Side-chain swaps in a minibinder against a fungal ricin B lectin domain

The starting design is a 67-residue minibinder that rests a helix and a strand against a ricin B lectin domain-containing protein from Hydnomerulius pinastri MD-312. All structures and effects on binding described here come from computational prediction, not from measurement.

Target sequence: MSVTIPTGTYLIKNANDGSYMTVANTGGAGIAVTLDYGTNTSGEIWNVTPTANGGYTIQNYGNGYFLTPSGTGVTTEDANHTWLIPTNSQIVYTFSIQDASSVANGLGMDSQTTGTPVLYEALSNNDNRQCWYFLAKEPVGA

Starting binder sequence: MKKTKAIYVGDVSDLNFKYSKKVVEKVIKKYKLKSDVVLFFSADDDGNAYLNIIYDDDIEFDDFEVN

This is the structural model for those sequences.
Amino acid sequence: MSVTIPTGTYLIKNANDGSYMTVANTGGAGIAVTLDYGTNTSGEIWNVTPTANGGYTIQNYGNGYFLTPSGTGVTTEDANHTWLIPTNSQIVYTFSIQDASSVANGLGMDSQTTGTPVLYEALSNNDNRQCWYFLAKEPVGA
Amino acid sequence: MKKTKAIYVGDVSDLNFKYSKKVVEKVIKKYKLKSDVVLFFSADDDGNAYLNIIYDDDIEFDDFEVN
């Protein structure tokens, strides 16, 4: 049996502490992506869409911008960015979020909790801070 | 023909790697799910979590107990 990510809208929940990827500011591009506990807002919902090359774009439902590496963090930007979302054999039923253009790098949580930026960092084995649940969810007001 | 079933698996706030492993193993065992099924989690607006199953077989689902 396999665990997959069908095209759809998702909460992206960190396996370490159960916090969600979100954008707190609905303004323009360049806003940092952070982790917070569920607020039932459109800023915590992400469109996940396959690309032609086996990767995915991850677009914020609330602001319409794409998840993109930015230094040691991630922002939402006007131009799309491709991620790989492989299953994690060590933390079952979770996924890594890996930069398709730099496969040694991906996303993890900081050691802090609410308001903490999502980190763009080197991927390692057995790090549940770098493991994510993708929970299918209908958008708010849909 | 592919079919889809969503099984209530508890409060989304309780979903972590230890719990998700336990509940998936329990569902697989109860319904004797084969290696060709597809599994994914979902959540609703009320904070309920579901394990979704995409399958071809004739499976009889009943009330599932999470505990």
């Amino acid at each position: 049996m396999s665990v997959t990510i069908p095209t759809g809208t998702y909460l992206i929940k960190n396996a370490n502490d159960g916090s969600y990827m979100t954008v707190a500011n609905t303004g323009g591009a360049g806003i940092a992506v952070t982790l917070d506990y569920g607020t039932n807002t459109s800023g915590e919902i992400w469109n996940v869409t396959p690309t032609a090359n086996g990767g995915y774009t991850i677009q914020n439902y609330g602001n319409g911008y794409f998840l993109t590496p930015s230094g040691t963090g991630v922002t939402t930007e006007d131009a799309n960015h491709t991620w790989l979302i492989p299953t994690n054999s060590q933390i079952v039923y979770t996924f890594s979020i890996q930069d398709a253009s730099s496969v040694a790098n991906g996303l993890g949580m900081d050691s802090q909790t609410t308001g903490t930026p999502v980190l763009y960092e080197a991927l390692s084995n057995n790090d549940n801070r770098q493991c994510w649940y993708f929970l299918a969810k209908e958008p708010v007001g849909a | 023909m592919k079919k889809t079933k969503a099984i209530y698996v508890g409060d989304v706030s309780d979903l972590n790697f230890k719990y998700s492993k336990k509940v998936v193993e329990k569902v697989i065992k109860k319904y004797k799910l084969k290696s060709d099924v597809v599994l994914f989690f979902s959540a609703d607006d009320d904070g309920n979590a579901y394990l979704n199953i995409i399958y071809d077989d004739d499976i009889e689902f009943d009330d599932f107990e999470v505990n």

The binder's second strand makes backbone hydrogen bonds near both ends of the target chain, from L39 to target S2 and from F41 and A43 to target A136. Its first helix covers target I91, V92, Y93 and Y133, and its D45 forms a salt bridge with target K137. Every swap is made in the binder, and each design is compared with the parent sequence, meaning the best one so far.

The first design swaps L to Y at position 15, V to I at position 24 and A to G at position 43. L15 lies against target Y133 and L135, V24 against target Y93, and A43 against target L135. The design ranks far worse and has no reliable placement on the target. Glycine may loosen the strand, but its effect cannot be separated from the others.

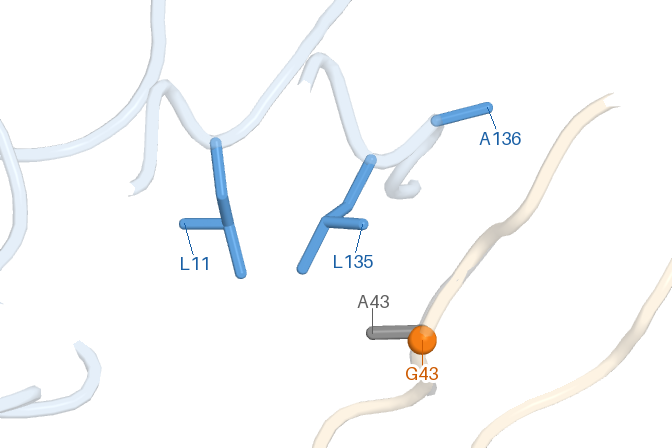
A to G at position 43, overlaid on the parent pose, with the old residue gray, the new one orange and target L11, L135 and A136 blue. These views use one predicted model apiece and draw its polar contacts as dashes; some don't hold up in repeat predictions, and the text doesn't count them.

The next design combines L to D at position 15, V to I at position 23, S to L at position 42 and A to G at position 43. L15 and A43 share target L135, S42 touches target A136, and V23 has no lasting contact. It comes out far behind in the prediction, again without a settled pose. A charge in place of leucine and the loss of alanine's methyl could both undermine nonpolar packing.

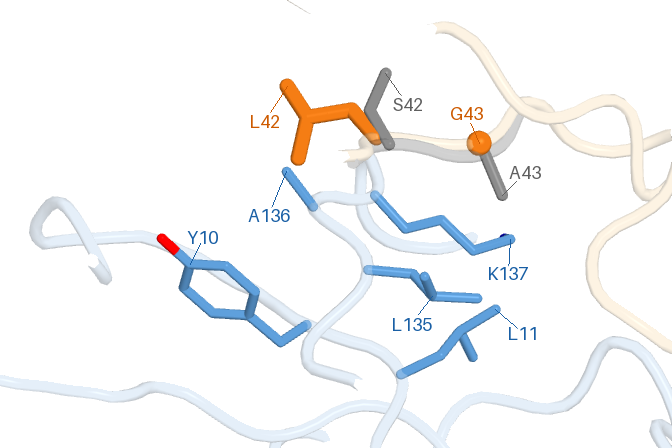
S to L at position 42 and A to G at position 43, overlaid on the parent pose beside target L11, L135 and A136.

A single swap, L to M at position 39, alters a strand residue that rests on target M1. The predicted effect is negative, and the pose becomes uncertain. Both side chains are hydrophobic, so leucine's branched, less flexible shape probably matters.

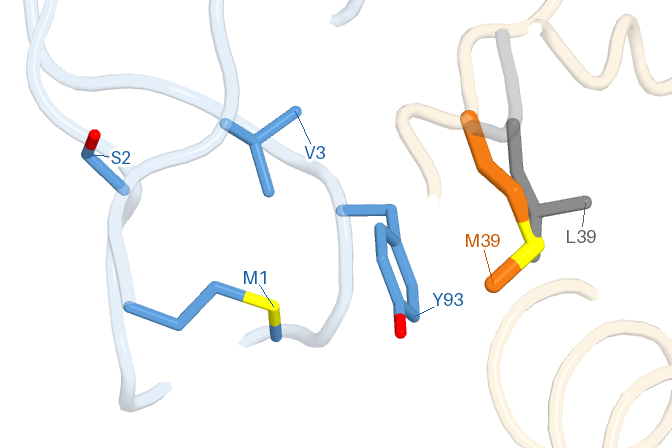
L to M at position 39, with target M1, S2, V3 and Y93.

Another design swaps L to E at position 15, F to E at position 17, K to L at position 21 and V to S at position 38. The old residues touch target Y133 and L135, I91, V92, and T4, respectively. By the model, this design is less likely to bind, and no dependable pose emerges. Placing carboxylates on a largely nonpolar patch is one plausible cause.

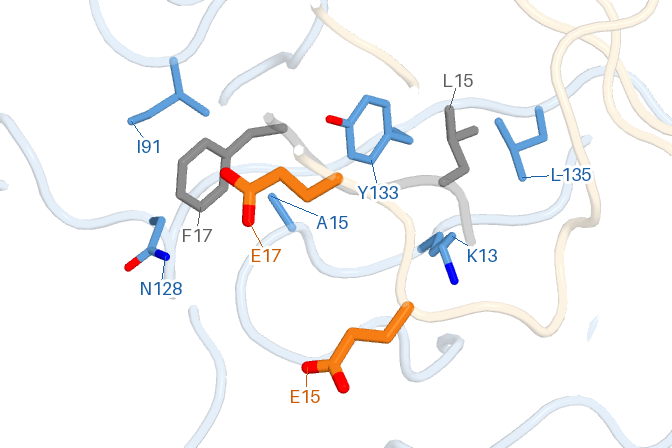
F to E at position 17 and L to E at position 15, overlaid on the parent pose beside target I91, Y133 and L135.

A to H at position 43 replaces the alanine that meets target L135 and bonds to the backbone of target A136. This alone ranks far worse, leaving the binder's placement unresolved. There is probably too little room for a ring where the backbones pair.

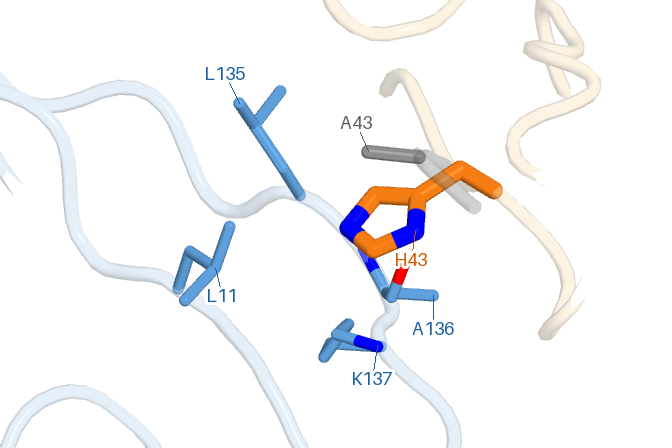
A to H at position 43, with target L11, L135, A136 and K137.

In the helix, I to M at position 28 changes another residue lying against target M1. The design comes out behind in the prediction and cannot be placed with confidence. As at position 39, a branched side chain may fit better than a flexible one.

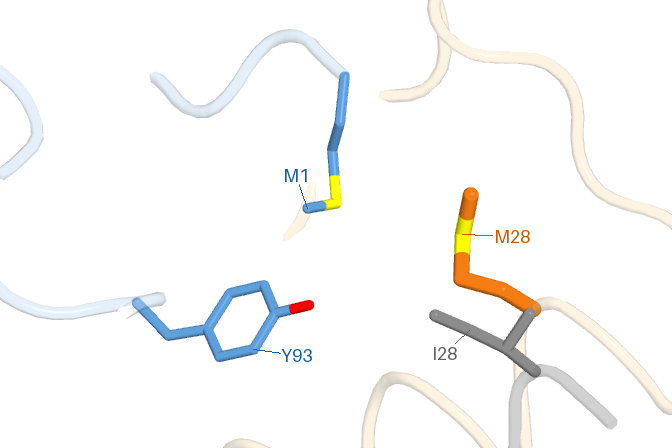
I to M at position 28, with target M1 and Y93.

S to T at position 20 modifies a helix residue that touches and hydrogen bonds to target Y133. The modelled interface improves, and this becomes the parent sequence. T20 keeps the packing without the hydrogen bond, suggesting that an extra methyl beside the aromatic ring is worth more than the polar contact.

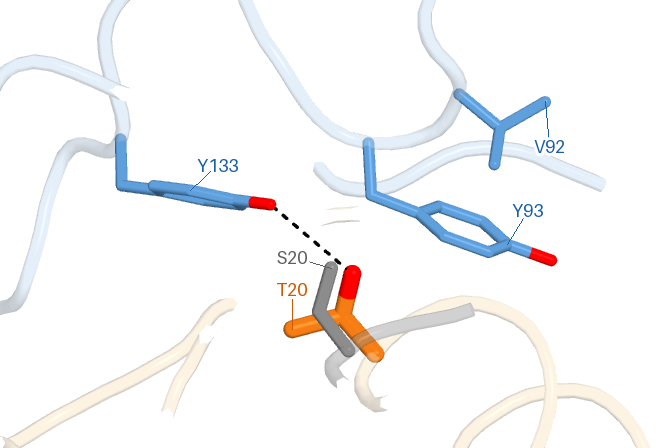
S to T at position 20, with target V92, Y93 and Y133.

V to T at position 38 concerns a strand residue that now only grazes target T4 and P6. The predicted effect is positive, and the swap is carried forward. T38 sits against target T4 and hydrogen bonds to target S2, so it probably suits this polar edge by adding a hydroxyl while keeping valine's strand-favoring branch. Farther away, binder F17 gains contact with target A15, while binder L15 loses target L135.

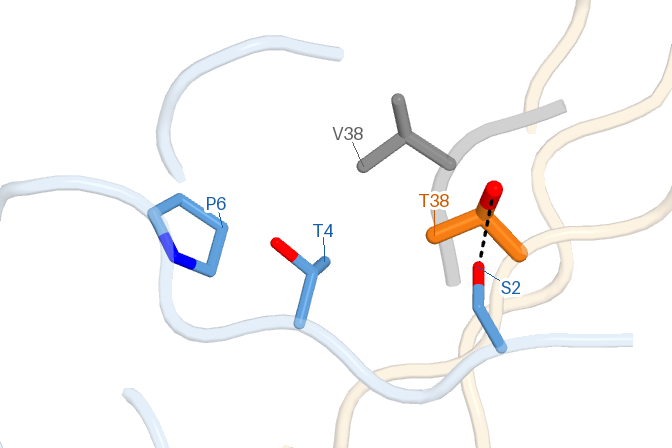
V to T at position 38, with target S2, T4 and P6.

The following design swaps K to R at position 34, L to G at position 39 and S to E at position 42. K34 brushes target M1, L39 presses against it, and S42 touches target A136. The modelled interface deteriorates. G39 retains backbone bonds to target S2 and T4, E42 still meets target A136, and R34 has no stable partner. The missing leucine packing is the likeliest cost, though it is not isolated.

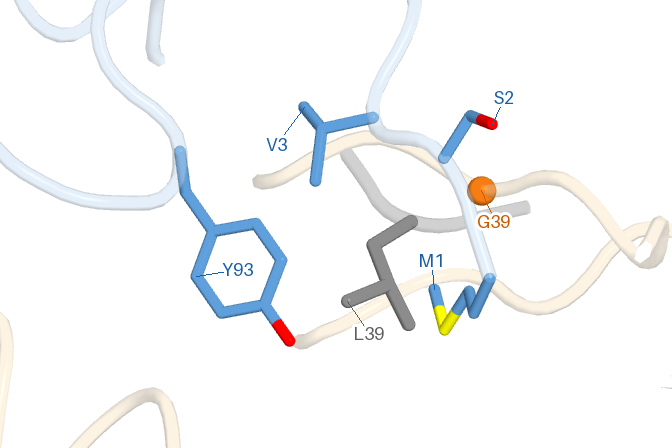
L to G at position 39, with target M1, S2, V3 and Y93.

Next come V to I at position 9, V to E at position 12 and F to P at position 17. V9 has no steady contact, the backbone of V12 bonds to target K13, and F17 covers target A15 and I91. The design ranks better and becomes the parent sequence. E12 adds a hydrogen bond to target Y20, and binder L15 regains target L135. P17 keeps the packing but loses a backbone bond to target A15, while I9 stays out of contact. The new bond may help, as may proline's rigidity at the start of the helix.

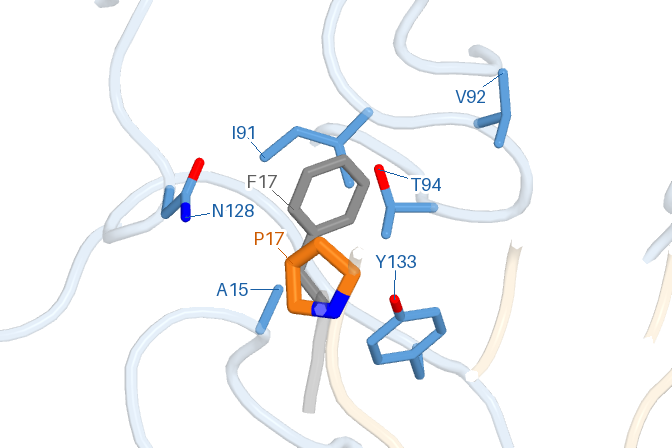
F to P at position 17, with target A15, I91, N128 and Y133.

A further design swaps E to Q at position 12, S to D at position 35, S to A at position 42 and V to P at position 66. E12 bonds to target K13 and Y20, S35 pairs with the backbone of target M1, S42 touches target A136, and V66 has no regular partner. It comes out ahead in the prediction, and all four swaps are kept. Q12 and A42 preserve the earlier contacts, D35 only skims target M1, and P66 adds none. Binder F41 gains target Y133, while L39 loses its bond to target S2. These mixed changes do not clearly explain the gain.

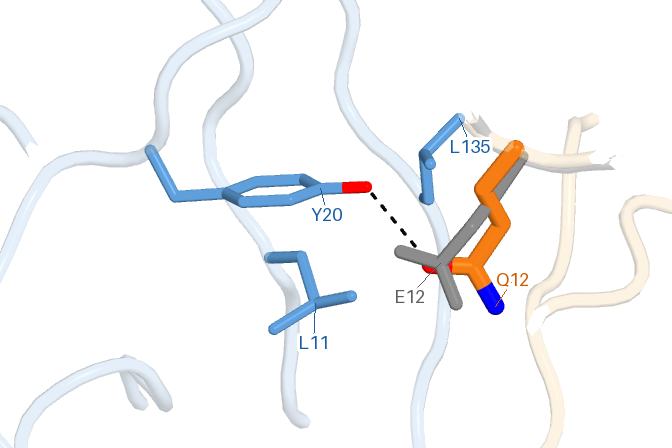
E to Q at position 12, with target L11, Y20 and L135.

K to D at position 21, I to V at position 28 and F to H at position 40 are then made together. K21 leans on target V92, I28 on target M1, and F40 on target P6 and A136. The predicted effect is strongly negative. D21 hardly reaches target V92 and H40 loses target A136, although V28 still meets target M1. Binder L39 also loses target V3. The more polar histidine may bridge the two ends of the target poorly, with the shorter helix residues adding to the cost.

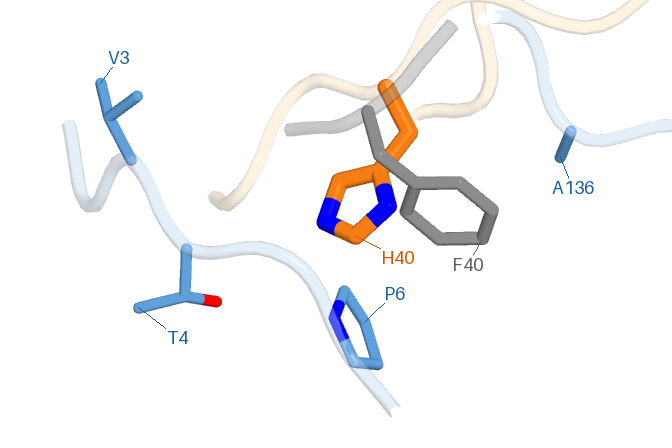
F to H at position 40, with target V3, T4, P6 and A136.

Another combination is E to Q at position 25, L to H at position 39 and F to M at position 40. E25 grazes target Y93, L39 nestles against target M1 and V3 while bonding to target T4, and F40 spans target P6 and A136. This design is much less likely to bind, by the model. The binder adopts a different pose, with Q25 and H39 out of steady contact and M40 against target I5, P6 and F95. A polar ring at leucine's hydrophobic site may have dislodged the strand.

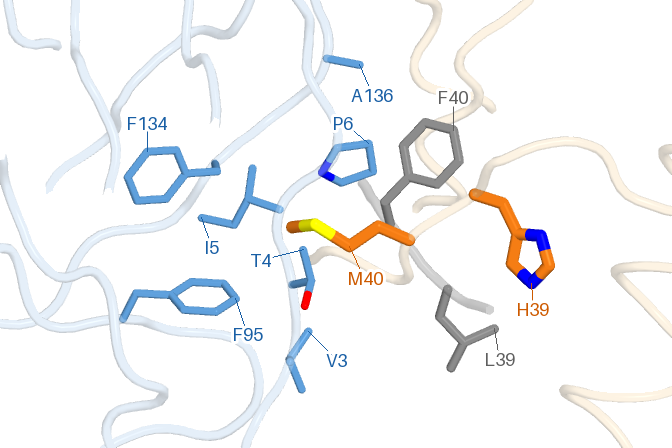
F to M at position 40 and L to H at position 39, with target V3, I5, P6, F95 and A136.

The next design swaps Q to E at position 12, P to F at position 17, E to D at position 25 and T to K at position 38. Q12 bonds to target K13 and Y20, P17 covers target A15 and I91, E25 brushes target Y93, and T38 touches target T4. It ranks worse. Yet E12 keeps its bonds, and F17, D25 and K38 form hydrogen bonds to target A15, Y93 and S2, respectively. Lost packing, including position 17 on target I91, L33 on target M1 and F41 on target V3, may outweigh these additions.

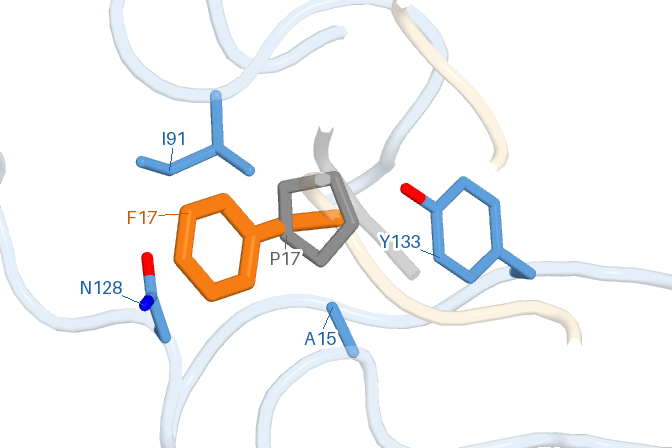
P to F at position 17, with target A15, I91, N128 and Y133.

Q to F at position 12, N to W at position 16 and P to M at position 17 alter the approach to the helix. Q12 bonds to target K13 and Y20, the N16 backbone bonds to target Y133, and P17 rests on target A15 and I91. The modelled interface deteriorates. F12 and W16 make only glancing contacts without those bonds, and M17 retains just target I91. Bulky aromatics seem to fit this loop poorly.

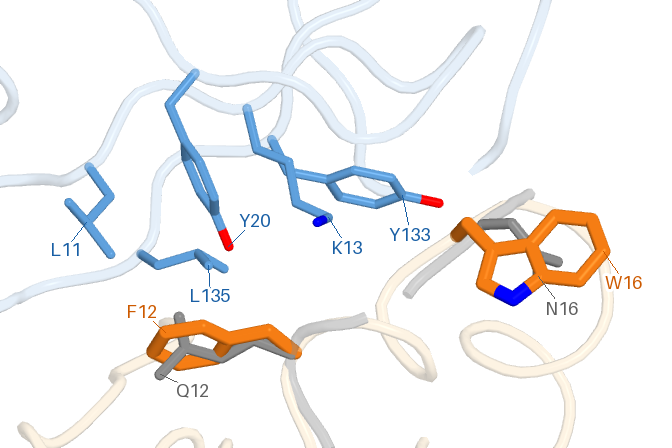
Q to F at position 12 and N to W at position 16, with target K13, Y20, Y133 and L135.

K to Q at position 21 removes the charge from the residue lying on target V92. The ranking is essentially unchanged, and the parent sequence is retained. Q21 touches target V92 and Y93, suggesting that reach matters more here than a positive charge.

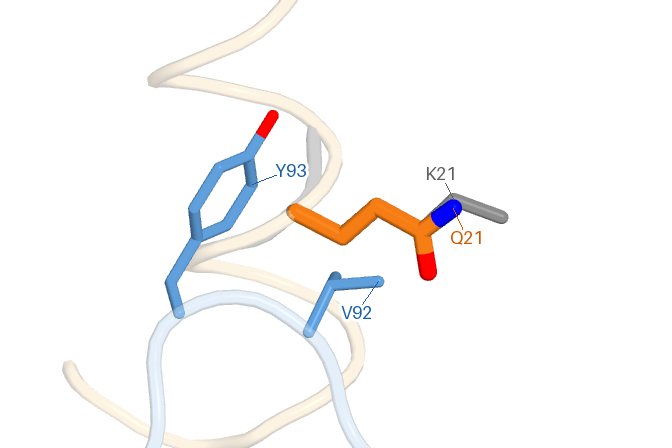
K to Q at position 21, with target V92 and Y93.

Another design swaps L to D at position 15, L to Y at position 33, L to H at position 39 and F to A at position 41. L15 meets target K13 and L135, L33 and L39 share target M1, and F41 sits among target V3, Y93, Y133 and L135. It falls far behind in the prediction, with no trustworthy pose. Removing so much hydrophobic packing is the probable cause, but no single swap can be blamed.

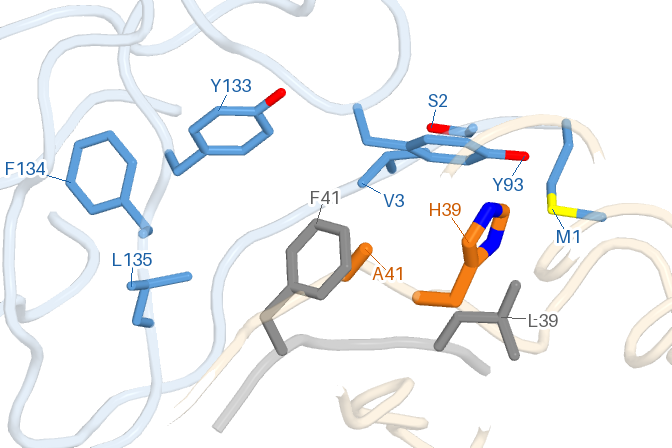
F to A at position 41 and L to H at position 39, with target M1, V3, Y93, Y133 and L135.

The best design overall carries I9, Q12, P17, T20, D35, T38, A42 and P66. It ranks far better than the starting design, and its interface is predicted with confidence.

Final binder sequence: MKKTKAIYIGDQSDLNPKYTKKVVEKVIKKYKLKDDVTLFFAADDDGNAYLNIIYDDDIEFDDFEPN

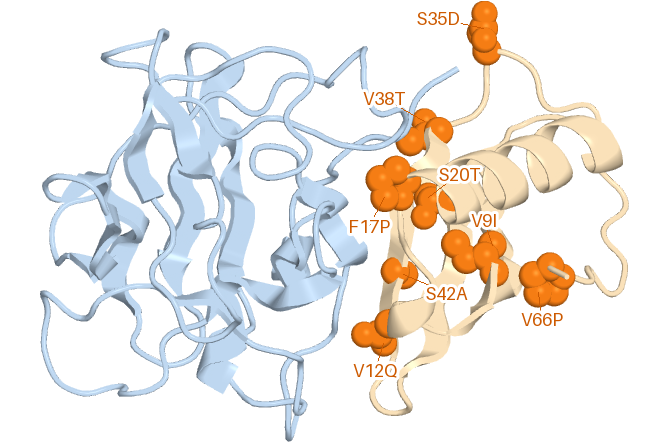
The final complex, with the target pale blue, the binder pale orange and side chains that differ from the start as orange spheres.

The predictions favor a binder strand that pairs with the backbone of target T4 and A136 and covers the neighboring nonpolar surface. That means a branched leucine at position 39 against target M1 and V3, phenylalanines at positions 40 and 41, and a small alanine at position 43 beside target L135. Single swaps support threonine at position 38 on the polar edge, threonine at position 20 against target Y133 and isoleucine at position 28, while position 21 accepts lysine or glutamine. The case for the phenylalanines, a hydrophobic L15, a hydrogen-bonding residue at position 12 and proline at position 17 rests on combined swaps and is less certain.

The predictions disfavor methionine at binder positions 28 and 39 and histidine at position 43. Combined swaps also argue against acidic residues at position 15, aromatics at positions 12 and 16, glycine at position 43, and small or polar replacements at positions 39 to 41. Added hydrogen bonds appear useful only while the hydrophobic packing is preserved.